Scientist: The target is the blue-light-activated protein from Methylobacterium gregans, possibly just one domain of it.

Target sequence: MNAHLPAPSPVVLVVEDESLVRMVAVDILEDEGFTILEAANADEAWAILEGRADIGVLFTDVNMPGMMDGLALATLVAERWPHIRLVITSGRRGFGNSEMPDNGQFVQKPYRQIDLMSAIAHAA

Starting minibinder: MSEKEAEEEFEKSFERFRRAFREFLKAVRRGEGDEISEEEFEEKFGFVEIMLERLIEKFIRFLKKR

Here is the predicted structure of the unmutated complex.
Amino acid sequence: MNAHLPAPSPVVLVVEDESLVRMVAVDILEDEGFTILEAANADEAWAILEGRADIGVLFTDVNMPGMMDGLALATLVAERWPHIRLVITSGRRGFGNSEMPDNGQFVQKPYRQIDLMSAIAHAA
Amino acid sequence: MSEKEAEEEFEKSFERFRRAFREFLKAVRRGEGDEISEEEFEEKFGFVEIMLERLIEKFIRFLKKR
């Protein structure tokens, strides 16, 4: 006899160096029932990814300080953890899905709940 | 959702809006010679507006549960 446990809620890793923007993302995602992990840069994000097996979504800003930007991070994540949905956000005009890893989704800043939820749904 | 749950949701959202607004002020209050661009200001102000909209929605929800 096995107990039928519900699947855990998806875990989203939010990678964003600006506190204001990160707080908005967390607020939206928490209201939608996600479990949220936060990183301020790609190095923190990578450490979290290596330490957790339950991350289902990477939501990262393109422009981050340091050696690796968010697009590079997403590309490496796609190779290492192909099951993780990729959502990338930017304030730059003209950035779009054509610059994404396969199956990745782009969200223009500033984003509302519907924008972010649509991107997560389509990143599958 | 109960009235108490709606009130707690509103109070949490209010605190998050206050924190978001403080971060916005930090982002626009820069040293001399480091002025925020119109583009950056509009983006950050847009996020503040979004947080305000979310707060108002939760307040209205609370009022409907009273």

All structures and binding effects here are computed predictions, not measurements.

The first round makes the binder replacements R54V and K58H. R54, on helix 2, lies against target D27 and I28, forms salt bridges with D27 and D31, and hydrogen-bonds to Q113 and the D27 backbone. K58 also pairs with D31. What happens?

Colleague: Computed binding goes down sharply. Neither new residue keeps steady contact with the target. Its acidic patch probably needs long, positive side chains, so we keep the start as the parent sequence.

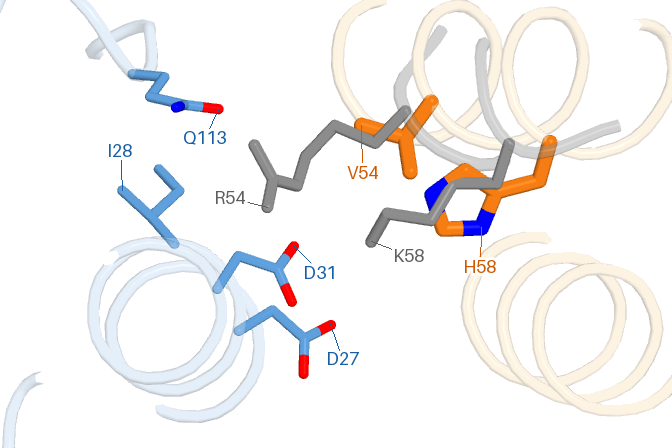
R54V and K58H beside target D27, I28, D31 and Q113, with old side chains gray, new ones orange and target residues blue. Only one of the repeated predictions is pictured each time, with dashes for its possible hydrogen bonds; a bond that most other predictions lack is treated as absent in the text.

Scientist: What about G46F with E53W? Binder G46 only grazes target P110, while E53 forms a salt bridge with target R112.

Colleague: The pair is predicted to weaken binding. F46 rests against target P110, Y111 and R112, but W53 finds no lasting partner and binder I50 loses R112. The added packing apparently cannot repay those losses.

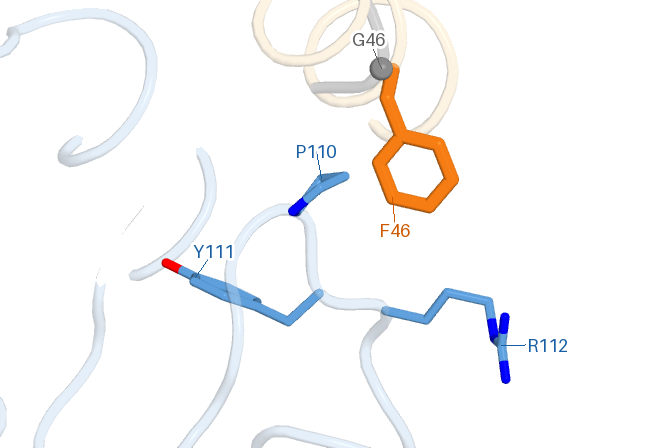
G46F with target P110, Y111 and R112.

Scientist: Next come R16H and R54F. R16, on helix 1, pairs with target D27 and E30, and R54 holds its network around D27 and D31.

Colleague: Predicted affinity falls steeply. H16 hydrogen-bonds to D27 and F54 lies against D27 and D31, but both arginines' salt bridges are gone. Binder R61 picks up D31, seemingly too little to compensate.

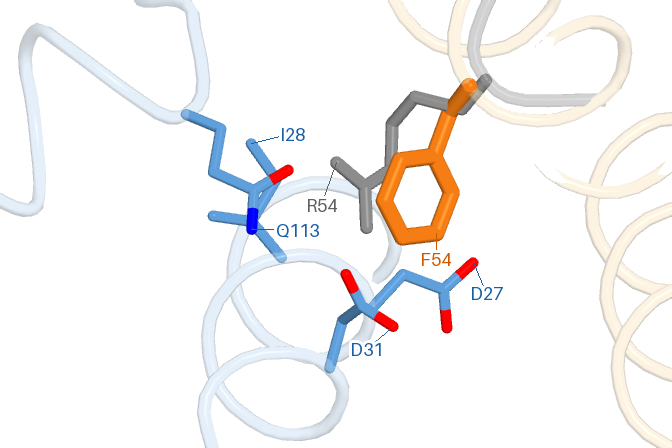
R54F with target D27, I28, D31 and Q113.

Scientist: And E40N with E53V? Binder E40 sits near the like-charged target E18, and E53 pairs with target R112.

Colleague: Computed binding goes down, and neither new residue holds a contact. Relieving repulsion ought to help, so losing the R112 salt bridge is the likelier cause.

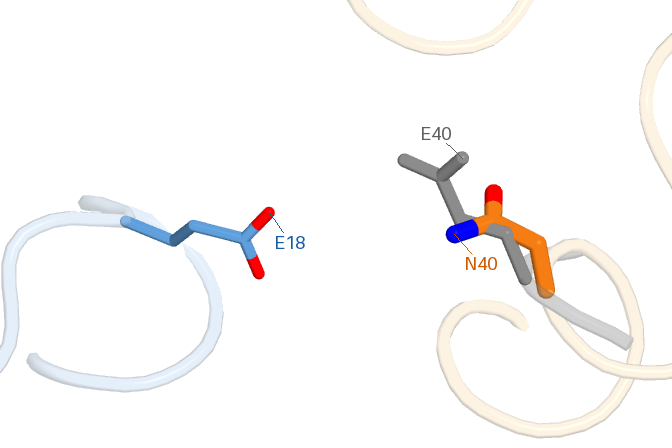
E40N near target E18.

Scientist: This round combines K44L and E49I. Binder K44 forms a salt bridge with target E18 and touches L20; E49 has no steady contact.

Colleague: These are predicted to boost binding, and both enter the parent sequence. L44 nestles against E18 and L20, while I49 stays off the target. Binder E43 gains a salt bridge with target K109 and no longer sits close to E18. Leucine may suit the greasy surface at L20, though neither replacement is tested alone.

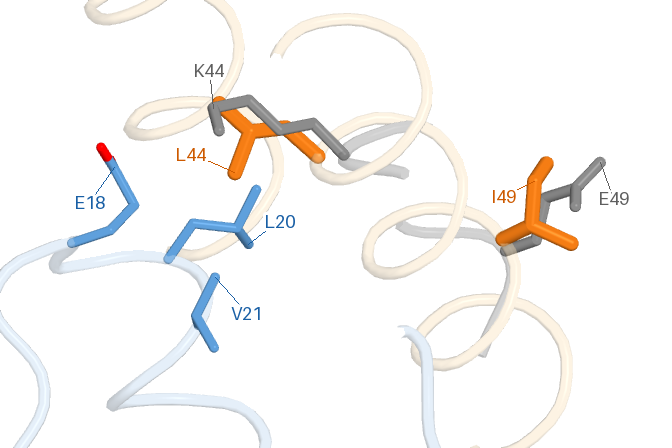
K44L and E49I with target E18, L20 and V21.

Scientist: Now R16I, E43N and F47Q. R16 pairs with target D27 and E30, and E43 with K109. F47 sits among target L20, V21, V24, K109, P110 and Y111.

Colleague: Predicted affinity drops a long way. I16 hardly reaches the target, and N43 touches K109 without a salt bridge. Q47 retains V24 and P110 and hydrogen-bonds to the Y111 backbone, but probably fills this largely nonpolar pocket poorly.

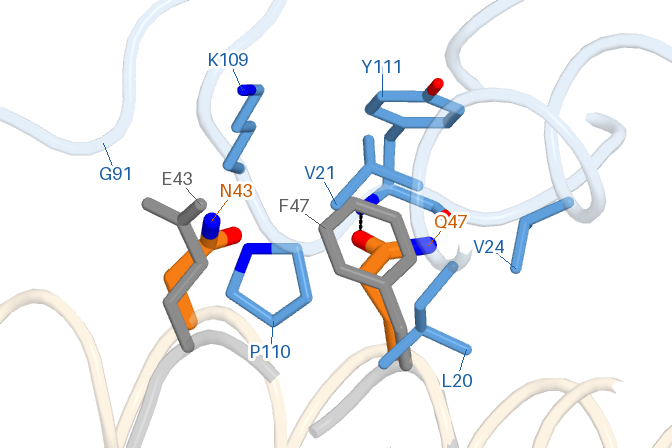
F47Q and E43N with target L20, V21, V24, G91, K109, P110 and Y111.

Scientist: How do R19E, A27I and R54M fare? Binder R19 leans on target M23, binder A27 just brushes target E18, and R54 ties into D27, I28, D31 and Q113.

Colleague: They are predicted to diminish binding. E19 keeps M23, and I27 settles against E18. M54 preserves the packing with target D27 and I28 but none of the polar bonds, suggesting that length alone is insufficient there. Binder K12 also loses its salt bridge to target E30.

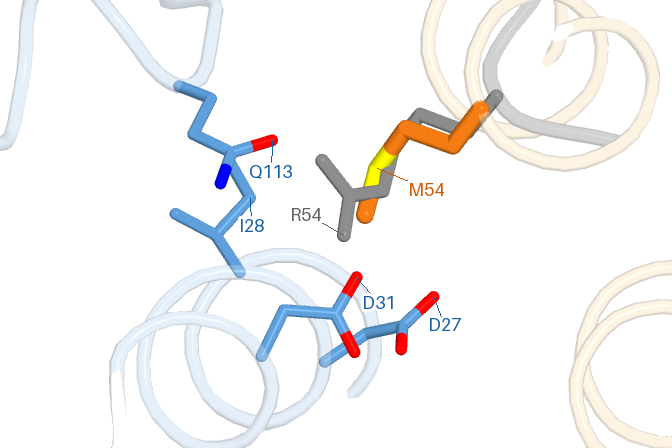
R54M with target D27, I28, D31 and Q113.

Scientist: Take L44P, M51Q and E53L. L44 touches target E18 and L20, M51 touches V24 and D27, and E53 pairs with R112.

Colleague: Computed binding goes down heavily. P44 scarcely meets L20, and L53 gives up the salt bridge. Q51 keeps V24 and hydrogen-bonds to D27. Proline may also distort helix 2, adding to the lost contacts.

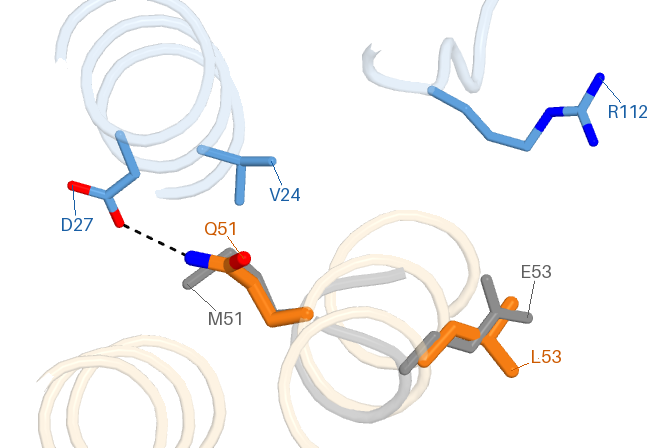
M51Q and E53L with target V24, D27 and R112.

Scientist: What of R19P, E38K and E43I? R19 rests on target M23, E38 has no regular partner, and E43 pairs with target K109.

Colleague: Predicted affinity rises, and all three join the parent sequence. I43 lies against target G91 and K109, while P19 and K38 make no steady contact. On helix 1, S13 gains a hydrogen bond to target D27, and R16 adds packing with M23 and V26. Binder E40 is also no longer close to E18. The gain could come from nonpolar packing at 43, a resettled helix 1, or both.

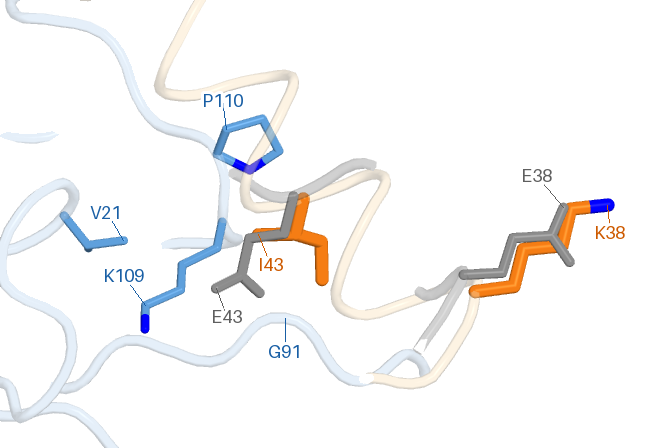
E43I and E38K with target V21, G91, K109 and P110.

Scientist: Then E3R, R16N and E42D? Binder E3 and E42 are off the interface. R16 now lies along target M23, V26 and D27, pairing with D27 and E30.

Colleague: That set is predicted to weaken binding. N16 keeps only a hydrogen bond to D27, and R3 and D42 stay out of contact. Binder S13 loses D27, and F17 loses target M23 and V24, so a looser helix 1 may be responsible.

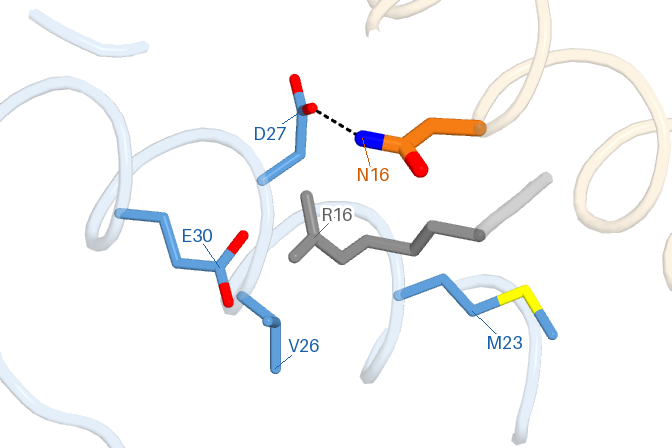
R16N with target M23, V26, D27 and E30.

Scientist: R16N appears again, with L25M and G46A. R16 has those same partners, binder L25 has none, and G46 skims target P110.

Colleague: Computed binding is about unchanged, and the parent sequence stays. N16 touches target M23, A46 meets P110, and M25 remains off the target. Binder M51 gains M23 and V24. The new packing may offset the missing salt bridges; either way, R16 looks replaceable in some settings.

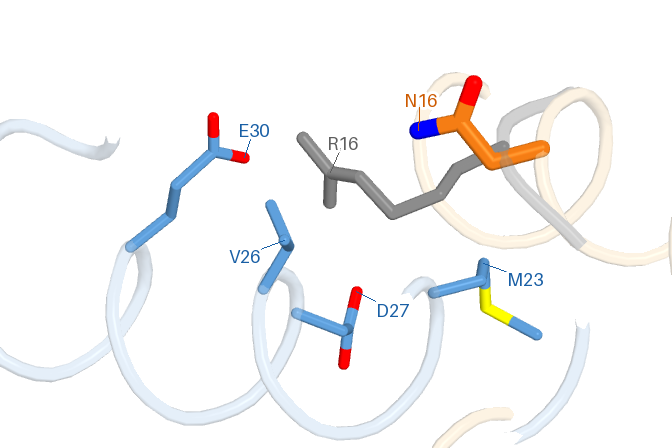
R16N alongside target M23, V26, D27 and E30.

Scientist: Consider F24V, E40D and F47A. Binder F24 touches target L20, E40 has no steady contact, and F47 sits among target V21, V24, K109, P110 and Y111.

Colleague: Predicted affinity falls markedly. The new valine still touches L20, and D40 makes no contact. A47 reaches only L20 and V21, abandoning the target's K109 to Y111 loop. An underfilled pocket is the likeliest explanation.

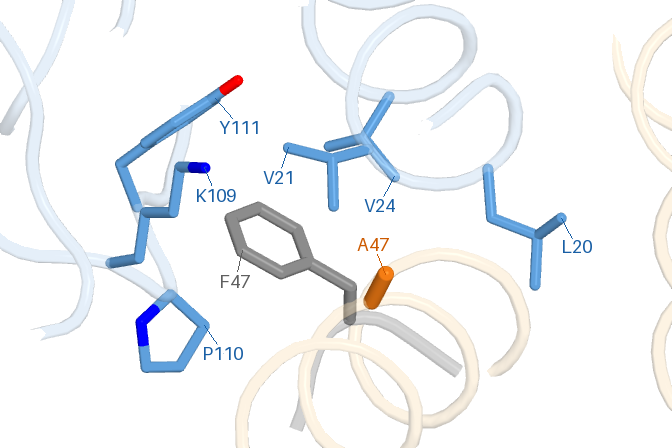
F47A with target L20, V21, V24, K109, P110 and Y111.

Scientist: And F17Y with I43F? Binder F17 lies on target M23, V24 and D27, and I43 on G91 and K109.

Colleague: They are predicted to diminish binding greatly. Yet Y17 keeps its neighbours and adds a hydrogen bond to D27, while F43 keeps its own and adds V21. The contacts don't explain this result, though crowding or a partly buried hydroxyl is possible.

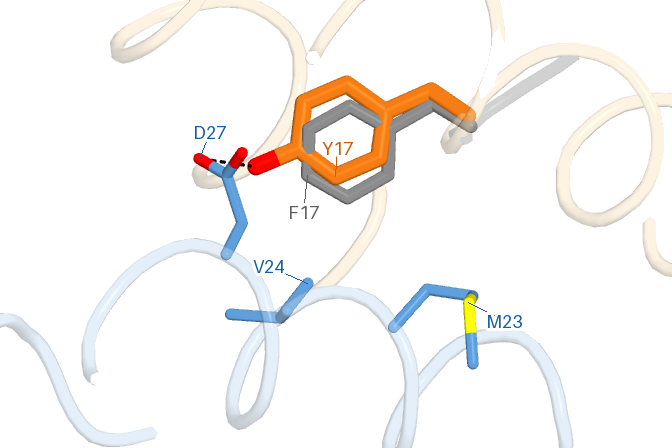
F17Y with target M23, V24 and D27.

Scientist: What about R22K and R61A? Neither binder arginine has a steady hold on the target.

Colleague: Predicted affinity stays much the same. K22 and A61 make no contact either, which probably explains the tolerance. Neither is carried forward.

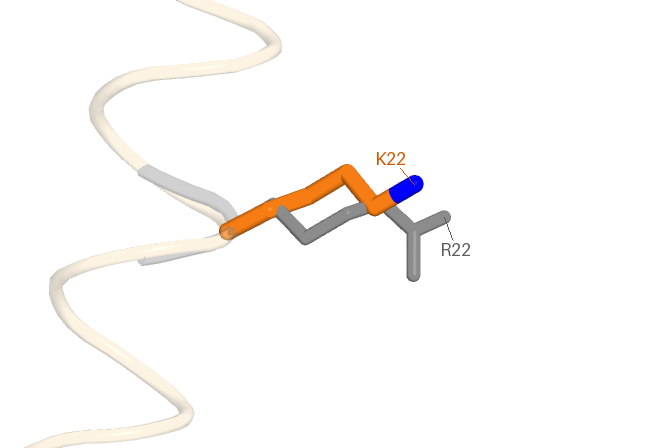
R22K, with no target residue close enough to be drawn.

Scientist: Next are S13E, E53L and K58R. S13 hydrogen-bonds to target D27, E53 pairs with R112, and K58 with both D27 and D31.

Colleague: Computed binding goes down substantially. E13 puts a negative charge beside D27, L53 loses R112, and R58 retains only D31. Binder K12 also lets go of E30. Repulsion and lost salt bridges probably add up.

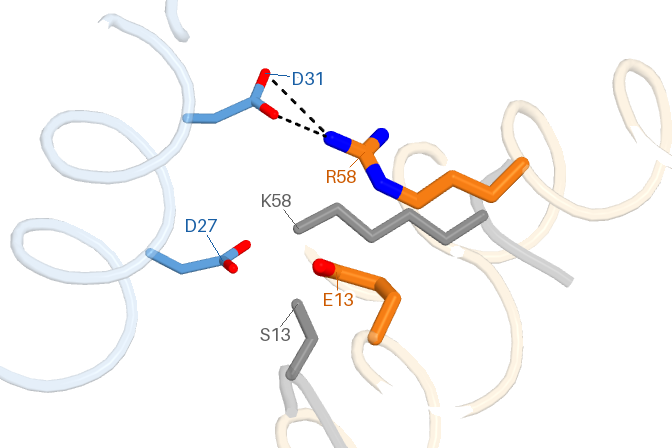
K58R and S13E with target D27 and D31.

Scientist: And I43V, F47G and I50E? I43 touches target G91 and K109, F47 fills the pocket between V24 and P110, and I50 lies on P110 and R112.

Colleague: These are predicted to weaken binding severely, and the binder shifts on the target. V43 keeps only K109, and G47 makes just glancing contact with V24 and P110. E50 touches R112 and hydrogen-bonds to the Q113 backbone. Stripping away so much nonpolar bulk probably unseats helix 2.

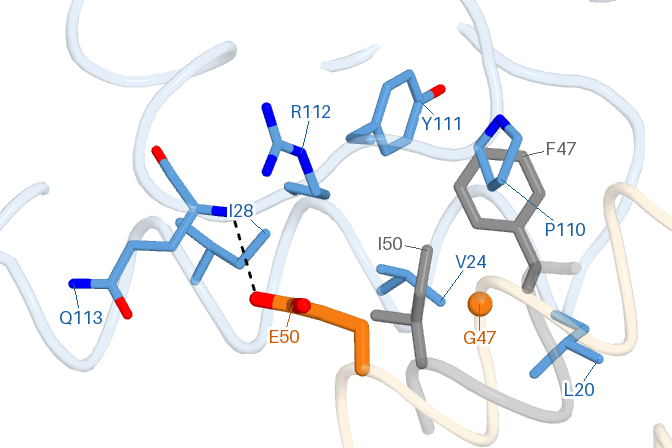
F47G and I50E with target L20, V24, I28, P110, Y111, R112 and Q113.

Scientist: Which design comes out best overall?

Colleague: The one from round nine, carrying R19P, E38K, E43I, K44L and E49I. It is predicted to bind more strongly than the start, with a confidently modelled interface.

Final sequence: MSEKEAEEEFEKSFERFRPAFREFLKAVRRGEGDEISKEEFEILFGFVIIMLERLIEKFIRFLKKR

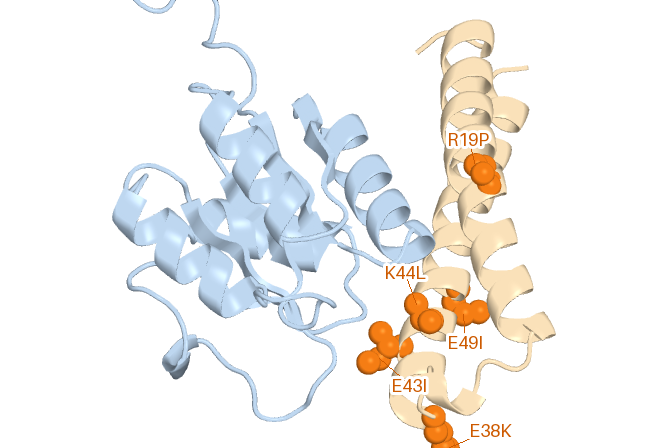
The whole final complex, with the target pale blue, the binder pale orange and side chains that differ from the start as orange spheres.

Scientist: So what does this target want from a binder?

Colleague: The predictions favor a nonpolar core with matched charges around it, though grouped replacements leave individual credit uncertain. On helix 2, they favor aromatic F47 between target V21, V24 and the K109 to Y111 loop, flanked by aliphatic I43, L44 and I50. On helix 1, binder F17, A20 and F24 cover the surface around target L20 and M23.

The target's acidic D27, E30 and D31 suit long, positive side chains, especially R54, supported by K58, K12 and the more replaceable R16. Small, polar S13 suits D27, and acidic E53 complements target R112.

The predictions argue against shrinking F47 or making it polar, removing the charge at 53 or 54, placing an acid at 13 or proline at 44, and combining tyrosine at 17 with phenylalanine at 43. Extra contacts alone do not ensure stronger predicted binding.